Swapping nanobody residues against a Hansschlegelia UPF0235 protein

The surface this nanobody covers on UPF0235 protein GGR24_001845 from Hansschlegelia runs from a proline-rich N-terminal loop across neighbouring strands to a C-terminal helix. All structures and effects here come from computation, with nothing measured.

Target: MSDDPPHPFAERDGRVRLRVRVTPRASRETAGAVAVDADGCAFVPVRLTAPPVEGAANAALAAFLARALRLRKSEVVIASGETSRQKTVEFPADSATTERLRRWLEGLG

Starting nanobody: QVQLVESGGGLVQVGGSLRLSCVVSGSISDLGLMGWYRQAPGKRREMVADIWSGGSTNYAGSVKGRFTISRDNAKKTSYLQMNNVKPEDTGVYYCRLYDFKSYWGQGTQVTVSS

Numbering is sequential along each chain, not an antibody scheme. Residues marked "target" are the target's, and all others are the binder's. Each mutant is built on the best design so far, the baseline.

The first mutant combines D30→S in CDR1 with Y98→N and D99→N in CDR3. D30 sits near the like-charged target D13, Y98 rests against target H7, and D99 grazes target H7, F9 and A10. With these swaps, the binder is predicted to bind about as tightly, so the baseline stays. S30 and N98 hydrogen-bond to the backbone of target E11 and H7 respectively, but L33 loses its bond to target E11, perhaps cancelling the gain.

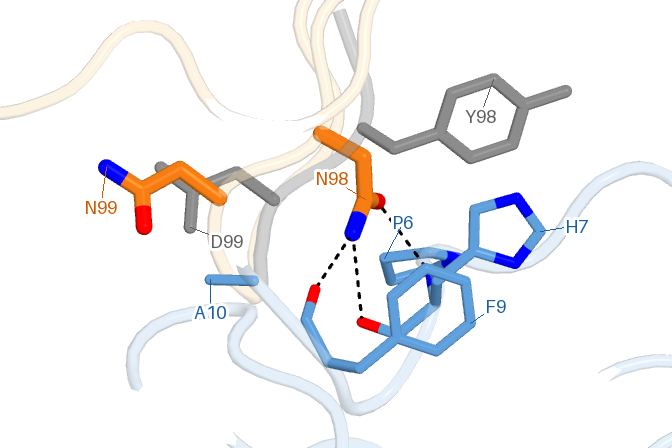
Y98→N and D99→N near target H7, F9 and A10, with old side chains gray, new ones orange and target residues blue. Throughout, dashed lines are the polar contacts of just the one model drawn; some don't hold up in repeat predictions, and the text doesn't count them.

Next come L31→V and L33→I in CDR1. L31 has no steady contact, while L33 touches target F9 and makes a backbone hydrogen bond to target E11. Relative to the baseline, this is a roughly equivalent binder in the model, and it is not kept. I33 touches both partners without that bond, so a similar hydrophobic side chain seems to serve.

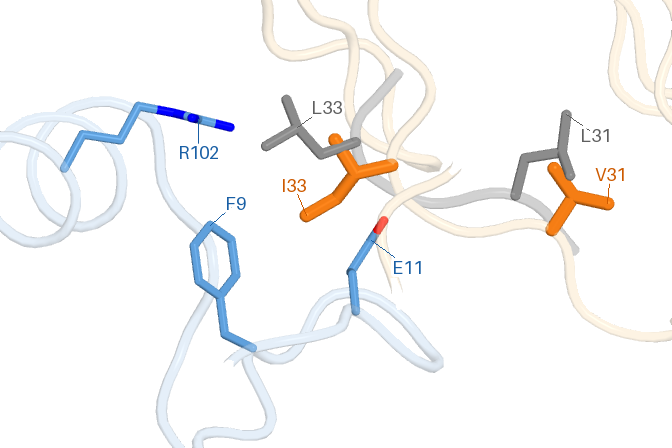
L33→I and L31→V with target F9, E11 and R102.

Y98→F, D99→N and F100→I go together. Besides the light D99 contacts and Y98 against target H7, this involves F100, which nestles among target P8, F9, A10, R17, R19 and C41. What the swaps do to predicted binding is weaken it severely. No reliable pose emerges. Isoleucine may be a poor stand-in for the flat ring, though it is not tested alone.

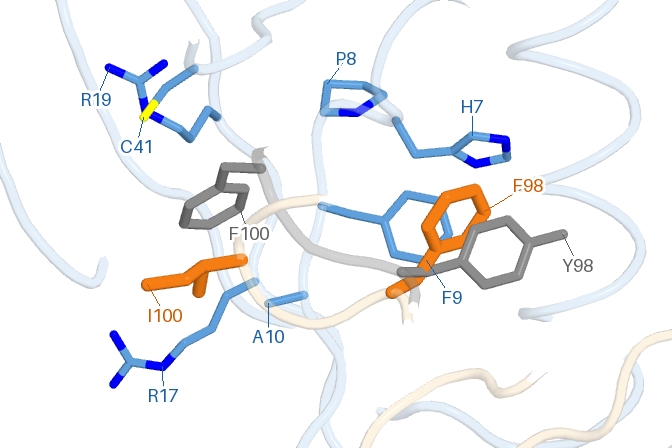
F100→I and Y98→F overlaid on the baseline pose, near target H7, F9, R17 and R19.

Y98→Q with D99→S replaces the ring against target H7 and its lightly engaged neighbour. In this model, the pair leaves the binder far worse at binding, with no dependable placement. Asparagines were tolerated here alongside D30→S, so ring loss alone is an unconvincing explanation.

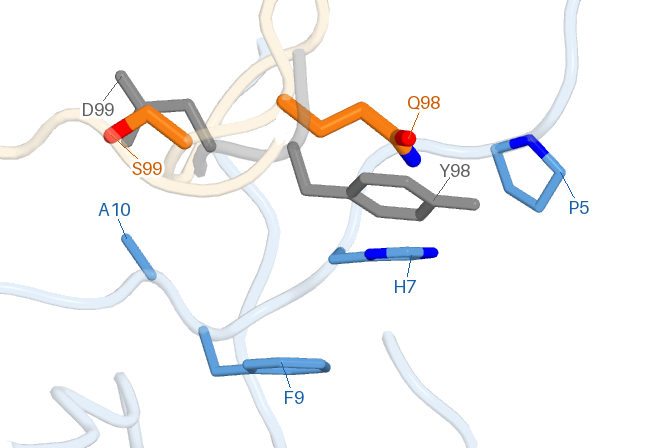
Y98→Q and D99→S near target P5, H7, F9 and A10.

F100→Y and K101→M alter the ring beside target R17 and R19 and the lysine touching target G40. These substitutions are about neutral for predicted affinity, and the baseline stands. Y100 keeps most of the ring's partners and M101 still reaches target G40, suggesting room for a hydroxyl and little need for that charge.

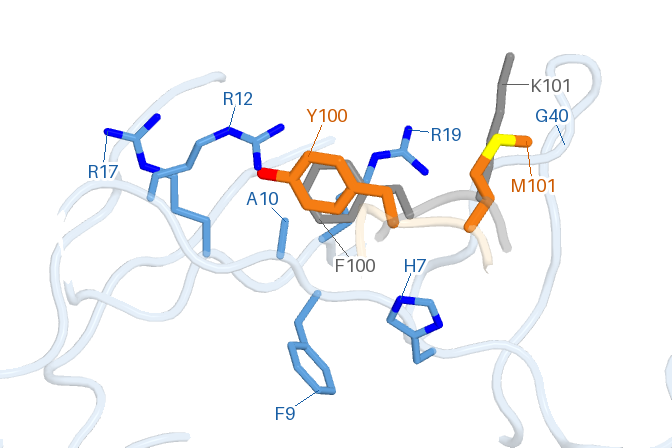
F100→Y and K101→M near target F9, R17, R19 and G40.

In CDR2, S53 hydrogen-bonds to target E11, and G54 has no steady partner. S53→R plus G54→S: predicted binding improves, making this the baseline. R53 keeps the backbone bond, S54 brushes target E11, and new hydrogen bonds join D30 and F100 to the backbone of target D13 and F9 respectively. The gain may come from better seating overall, since R53 shows no salt bridge.

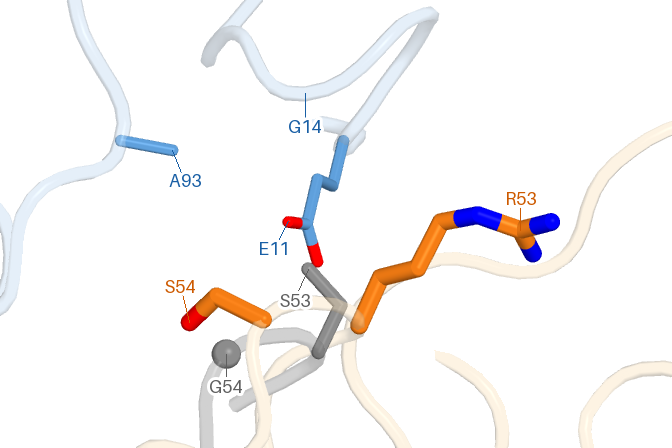
S53→R and G54→S near target E11, G14 and A93.

S54→G and D99→L remove the light touch on target E11 and a salt bridge that D99 now makes with target R12. With both, the binder is predicted to bind far less tightly, and its position becomes uncertain. Glycine worked at 54 originally, which casts suspicion on the leucine beside a charged arginine.

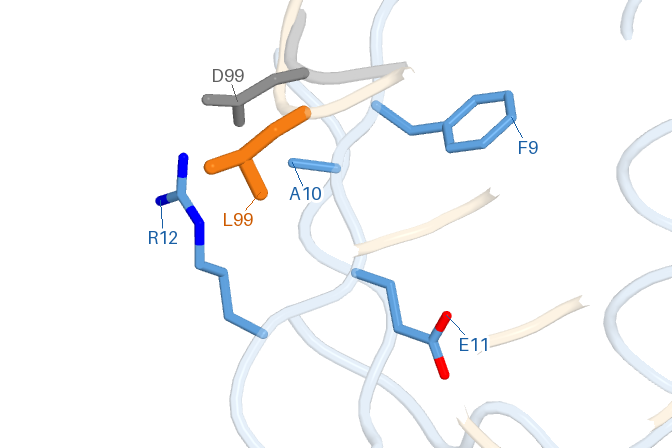
D99→L overlaid on the baseline pose, near target E11 and R12.

R53→V alone changes a residue whose backbone bonds to target E11. Relative to the baseline, it makes a poorer predicted binder. Valine keeps that bond and leans on target E11, but the recently gained D30 and F100 bonds vanish. Arginine may support that seating indirectly in this background.

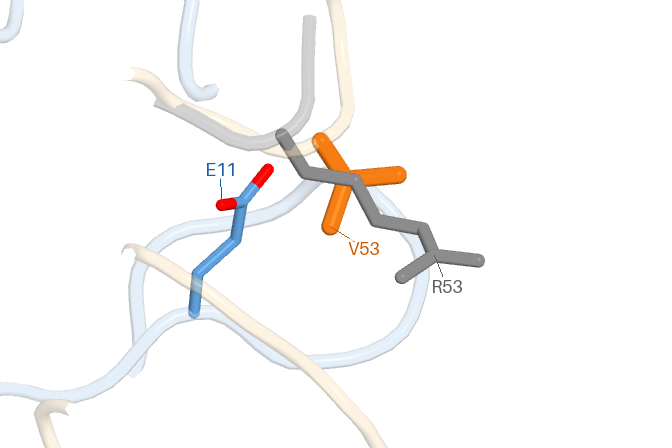
R53→V beside target E11.

D30→K, D99→E and F100→Y change the aspartates facing target D13 and R12 and the ring by target R17 and R19. What they do to modelled binding is weaken it. Yet K30 forms a salt bridge with target D13, E99 keeps the one with target R12, and Y100 stays seated. The contacts don't explain the drop.

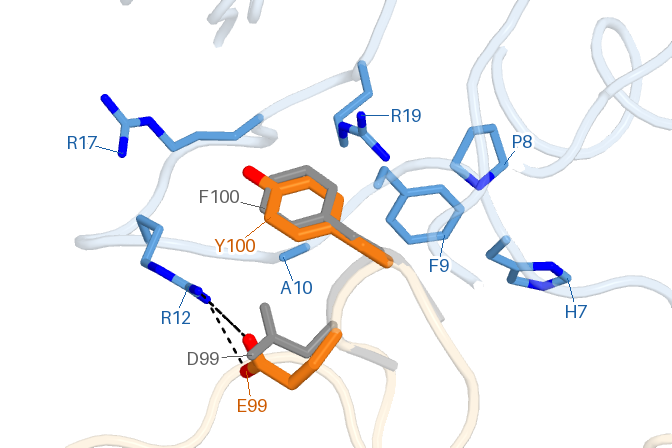
F100→Y and D99→E near target F9, R12, R17 and R19.

Y98→F, F100→T and K101→L affect contacts with target H7 and F9, the strand surface, and target G40 and C41, respectively. In this model, they leave the binder much worse at binding, without a credible pose. Threonine probably covers too little of the ring's site, though the other swaps may contribute.

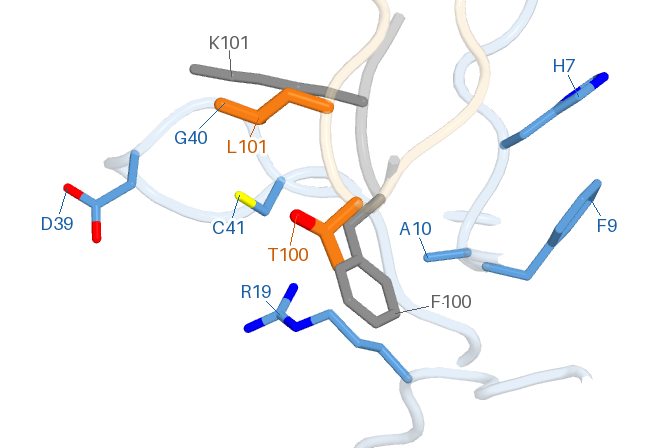
F100→T and K101→L overlaid on the baseline pose, near target F9, R19, G40 and C41.

Now take S29→K, W52→M and R53→V. S29 has no steady contact, W52 lies against target F9, E11, V16 and T98, and R53 bonds to target E11. These substitutions enhance predicted affinity and give the new baseline. M52 gives up target V16 but reaches target R102, S54 hydrogen-bonds to target E11 and T98, and K29 has no regular partner. Flexible methionine may let CDR2 settle against the helix. Valine hurt on its own, so context evidently matters.

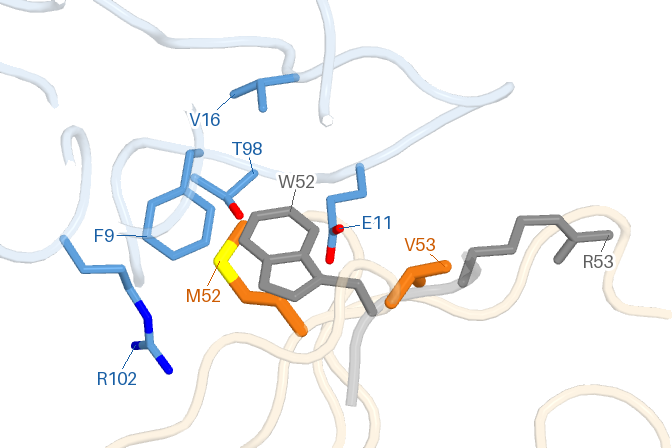
W52→M and R53→V with target F9, E11, V16, T98 and R102.

S54 bonds to target E11 and T98, and T57 skims target R102. S54→N plus T57→H: predicted binding deteriorates. The binder shifts, N54 loses those bonds, and M52 leaves target F9 and R102. The larger side chains may crowd the approach to the helix.

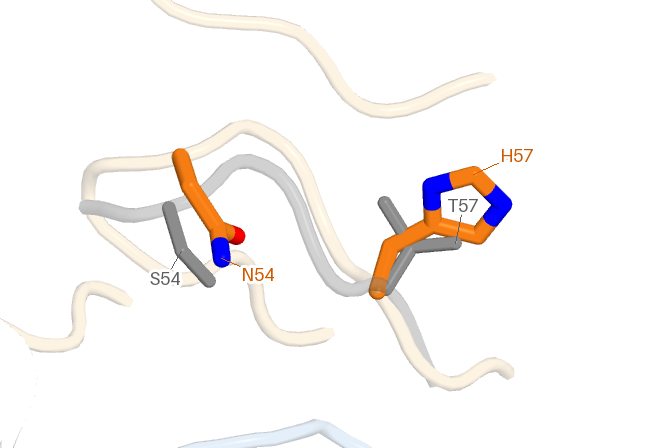
S54→N and T57→H, with the old binder overlaid on the new pose and no target residue close enough to draw.

Y98→D replaces a ring that touches target P6 and H7 and bonds to the latter's backbone. With this swap, the binder is expected to bind less tightly. D98 preserves those contacts and adds a hydrogen bond to target H7, so the cause is unclear. Partly burying a charge may cost more than the bond repays.

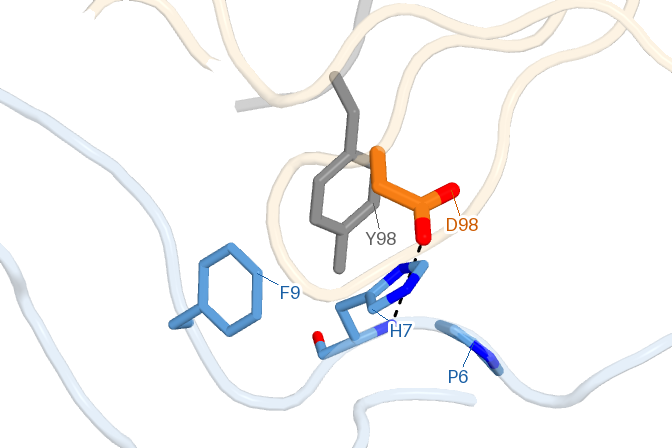
Y98→D near target P6, H7 and F9.

D30→P, D50→T and S102→N change residues that respectively sit near target D13, form a salt bridge with target R102, and graze target D4. Relative to the baseline, they make a far poorer predicted binder. The pose moves, N102 meets target P6, and neither P30 nor T50 holds a contact. The lost salt bridge is a plausible cause, as is proline constraining CDR1.

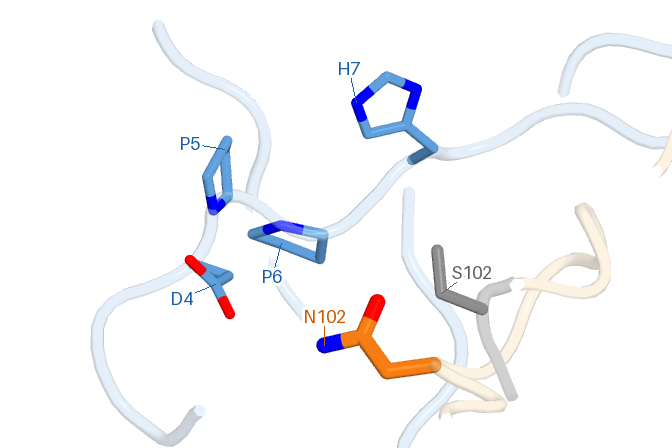
S102→N near target D4, P5, P6 and H7, with the old binder overlaid on the new pose.

M52→G, V53→L and Y98→N replace the methionine spanning strand and helix, the valine against target E11, and the ring by target P6 and H7. What they do to computed binding is weaken it sharply, leaving no trustworthy pose. N98 was tolerated earlier, so the gap left by glycine is a likelier suspect.

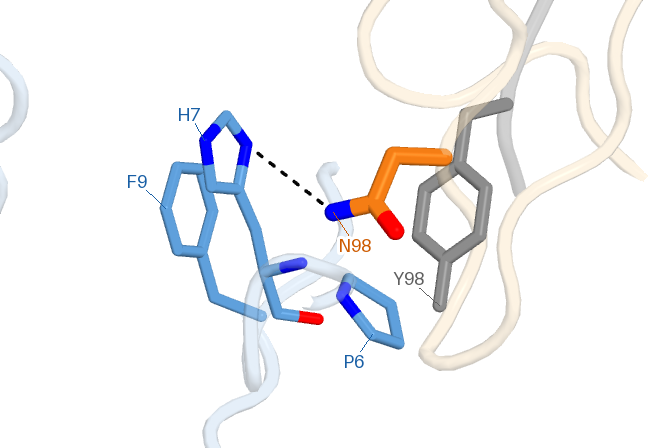
Y98→N near target P6, H7 and F9.

D50→F, S54→W and F100→W put large rings in place of the partners of target R102, of target E11 and T98, and of target R17 and R19. In this model, they leave the binder far worse at binding, and it cannot be placed reliably. Crowding and the lost charge could both contribute.

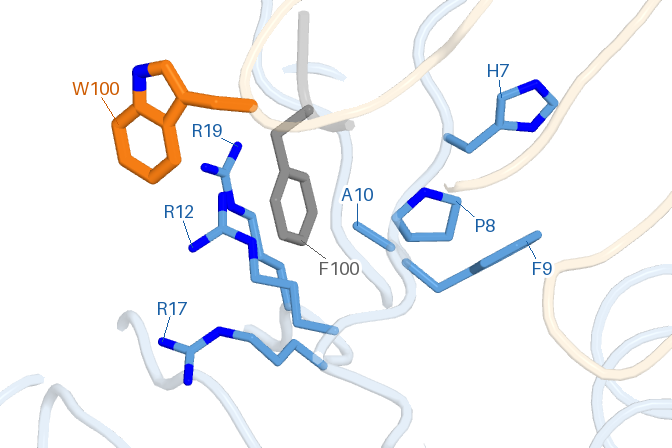
F100→W overlaid on the baseline pose, near target F9, A10, R17 and R19.

Consider G32→Y, R96→S and Y98→L. G32 brushes target E11, R96 forms a salt bridge with target D4 and bonds to target P5 and H7, and Y98 also bonds to target H7. These substitutions reduce predicted affinity. In a shifted pose, Y32 grazes target R12, S96 has no steady partner, and L98 touches target H7 without bonding. The polar grip on the N-terminal loop probably loosens.

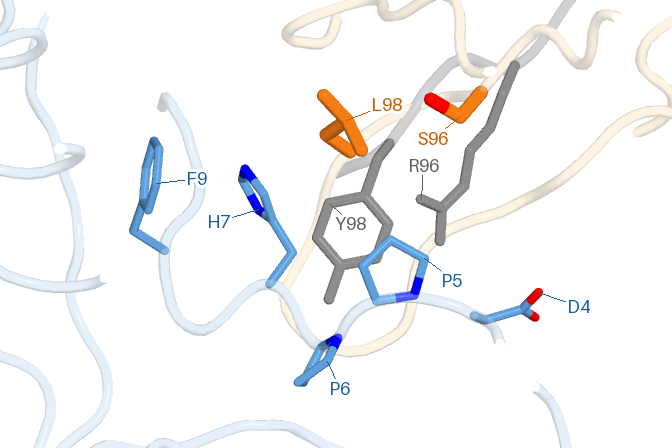
Y98→L and R96→S near target D4, P5, P6 and H7.

S56→G and F100→G remove a CDR2 serine that bonds to target E99 and R102, plus the ring on the strands. The result: predicted binding deteriorates drastically, with no convincing pose. Emptying the ring's site is the likely problem, and two glycines may also make the loops floppier.

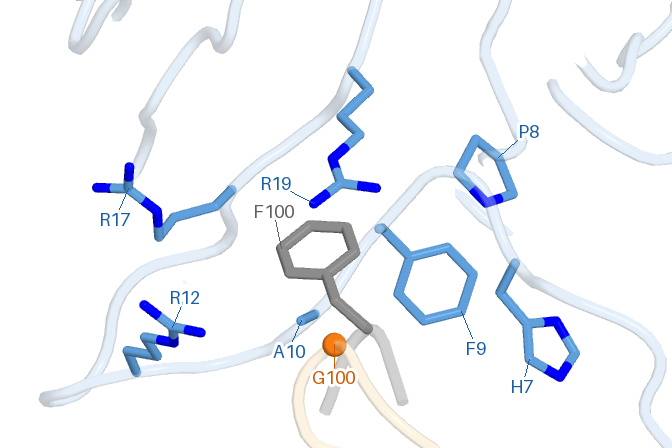
F100→G overlaid on the baseline pose, near target F9, A10, R17 and R19.

S56→A takes just the hydroxyl from that same partner of target E99 and R102. With it, the binder is predicted to bind more tightly, and the swap is kept. A56 trades its hydrogen bonds for close contact with target T98 and R102, while M52 reaches target L101 and the T57 backbone bonds to target R103. A small nonpolar group seems to sit better against the helix.

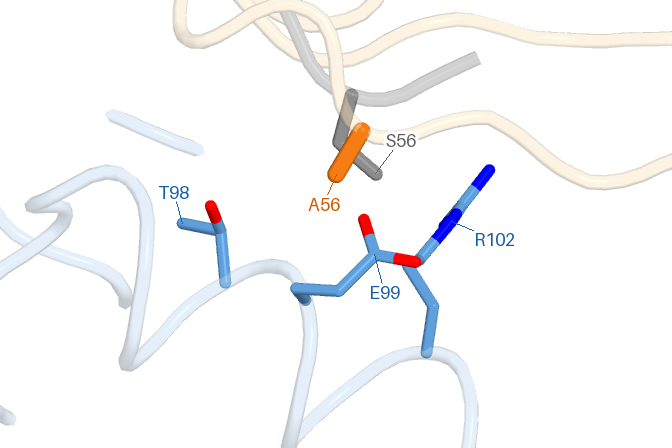
S56→A near target T98, E99 and R102.

That mutant is the best overall, carrying S29→K, W52→M, S53→V, G54→S and S56→A. It is predicted to bind far better than the start, though its modelled interface is only moderately confident.

Final nanobody: QVQLVESGGGLVQVGGSLRLSCVVSGSIKDLGLMGWYRQAPGKRREMVADIMVSGATNYAGSVKGRFTISRDNAKKTSYLQMNNVKPEDTGVYYCRLYDFKSYWGQGTQVTVSS

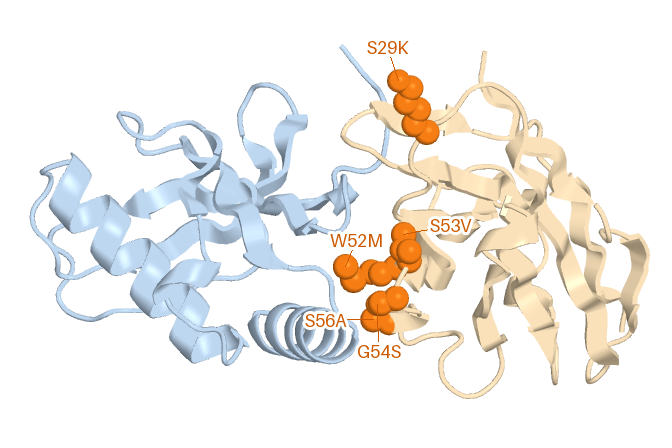
The final complex, with the target pale blue, the binder pale orange and side chains that differ from the start as orange spheres.

For this target, the predictions favor a phenylalanine-sized ring at binder position 100 against target F9, A10, R17 and R19, with tyrosine tolerated in one combination. Toward the helix, they favor flexible, hydrophobic M52 and small S54 and A56, while position 53 bonds to target E11 through its backbone and its best side chain depends on context. They also favor keeping D50 and D99 opposite target R102 and R12, and R96 and Y98 along the N-terminal loop. Avoid aspartate at 98 and, on the weaker evidence of combined swaps, non-aromatic residues at 100, glycine at 52 and bulk at 54. An extra hydrogen bond or salt bridge does not by itself mean better predicted binding.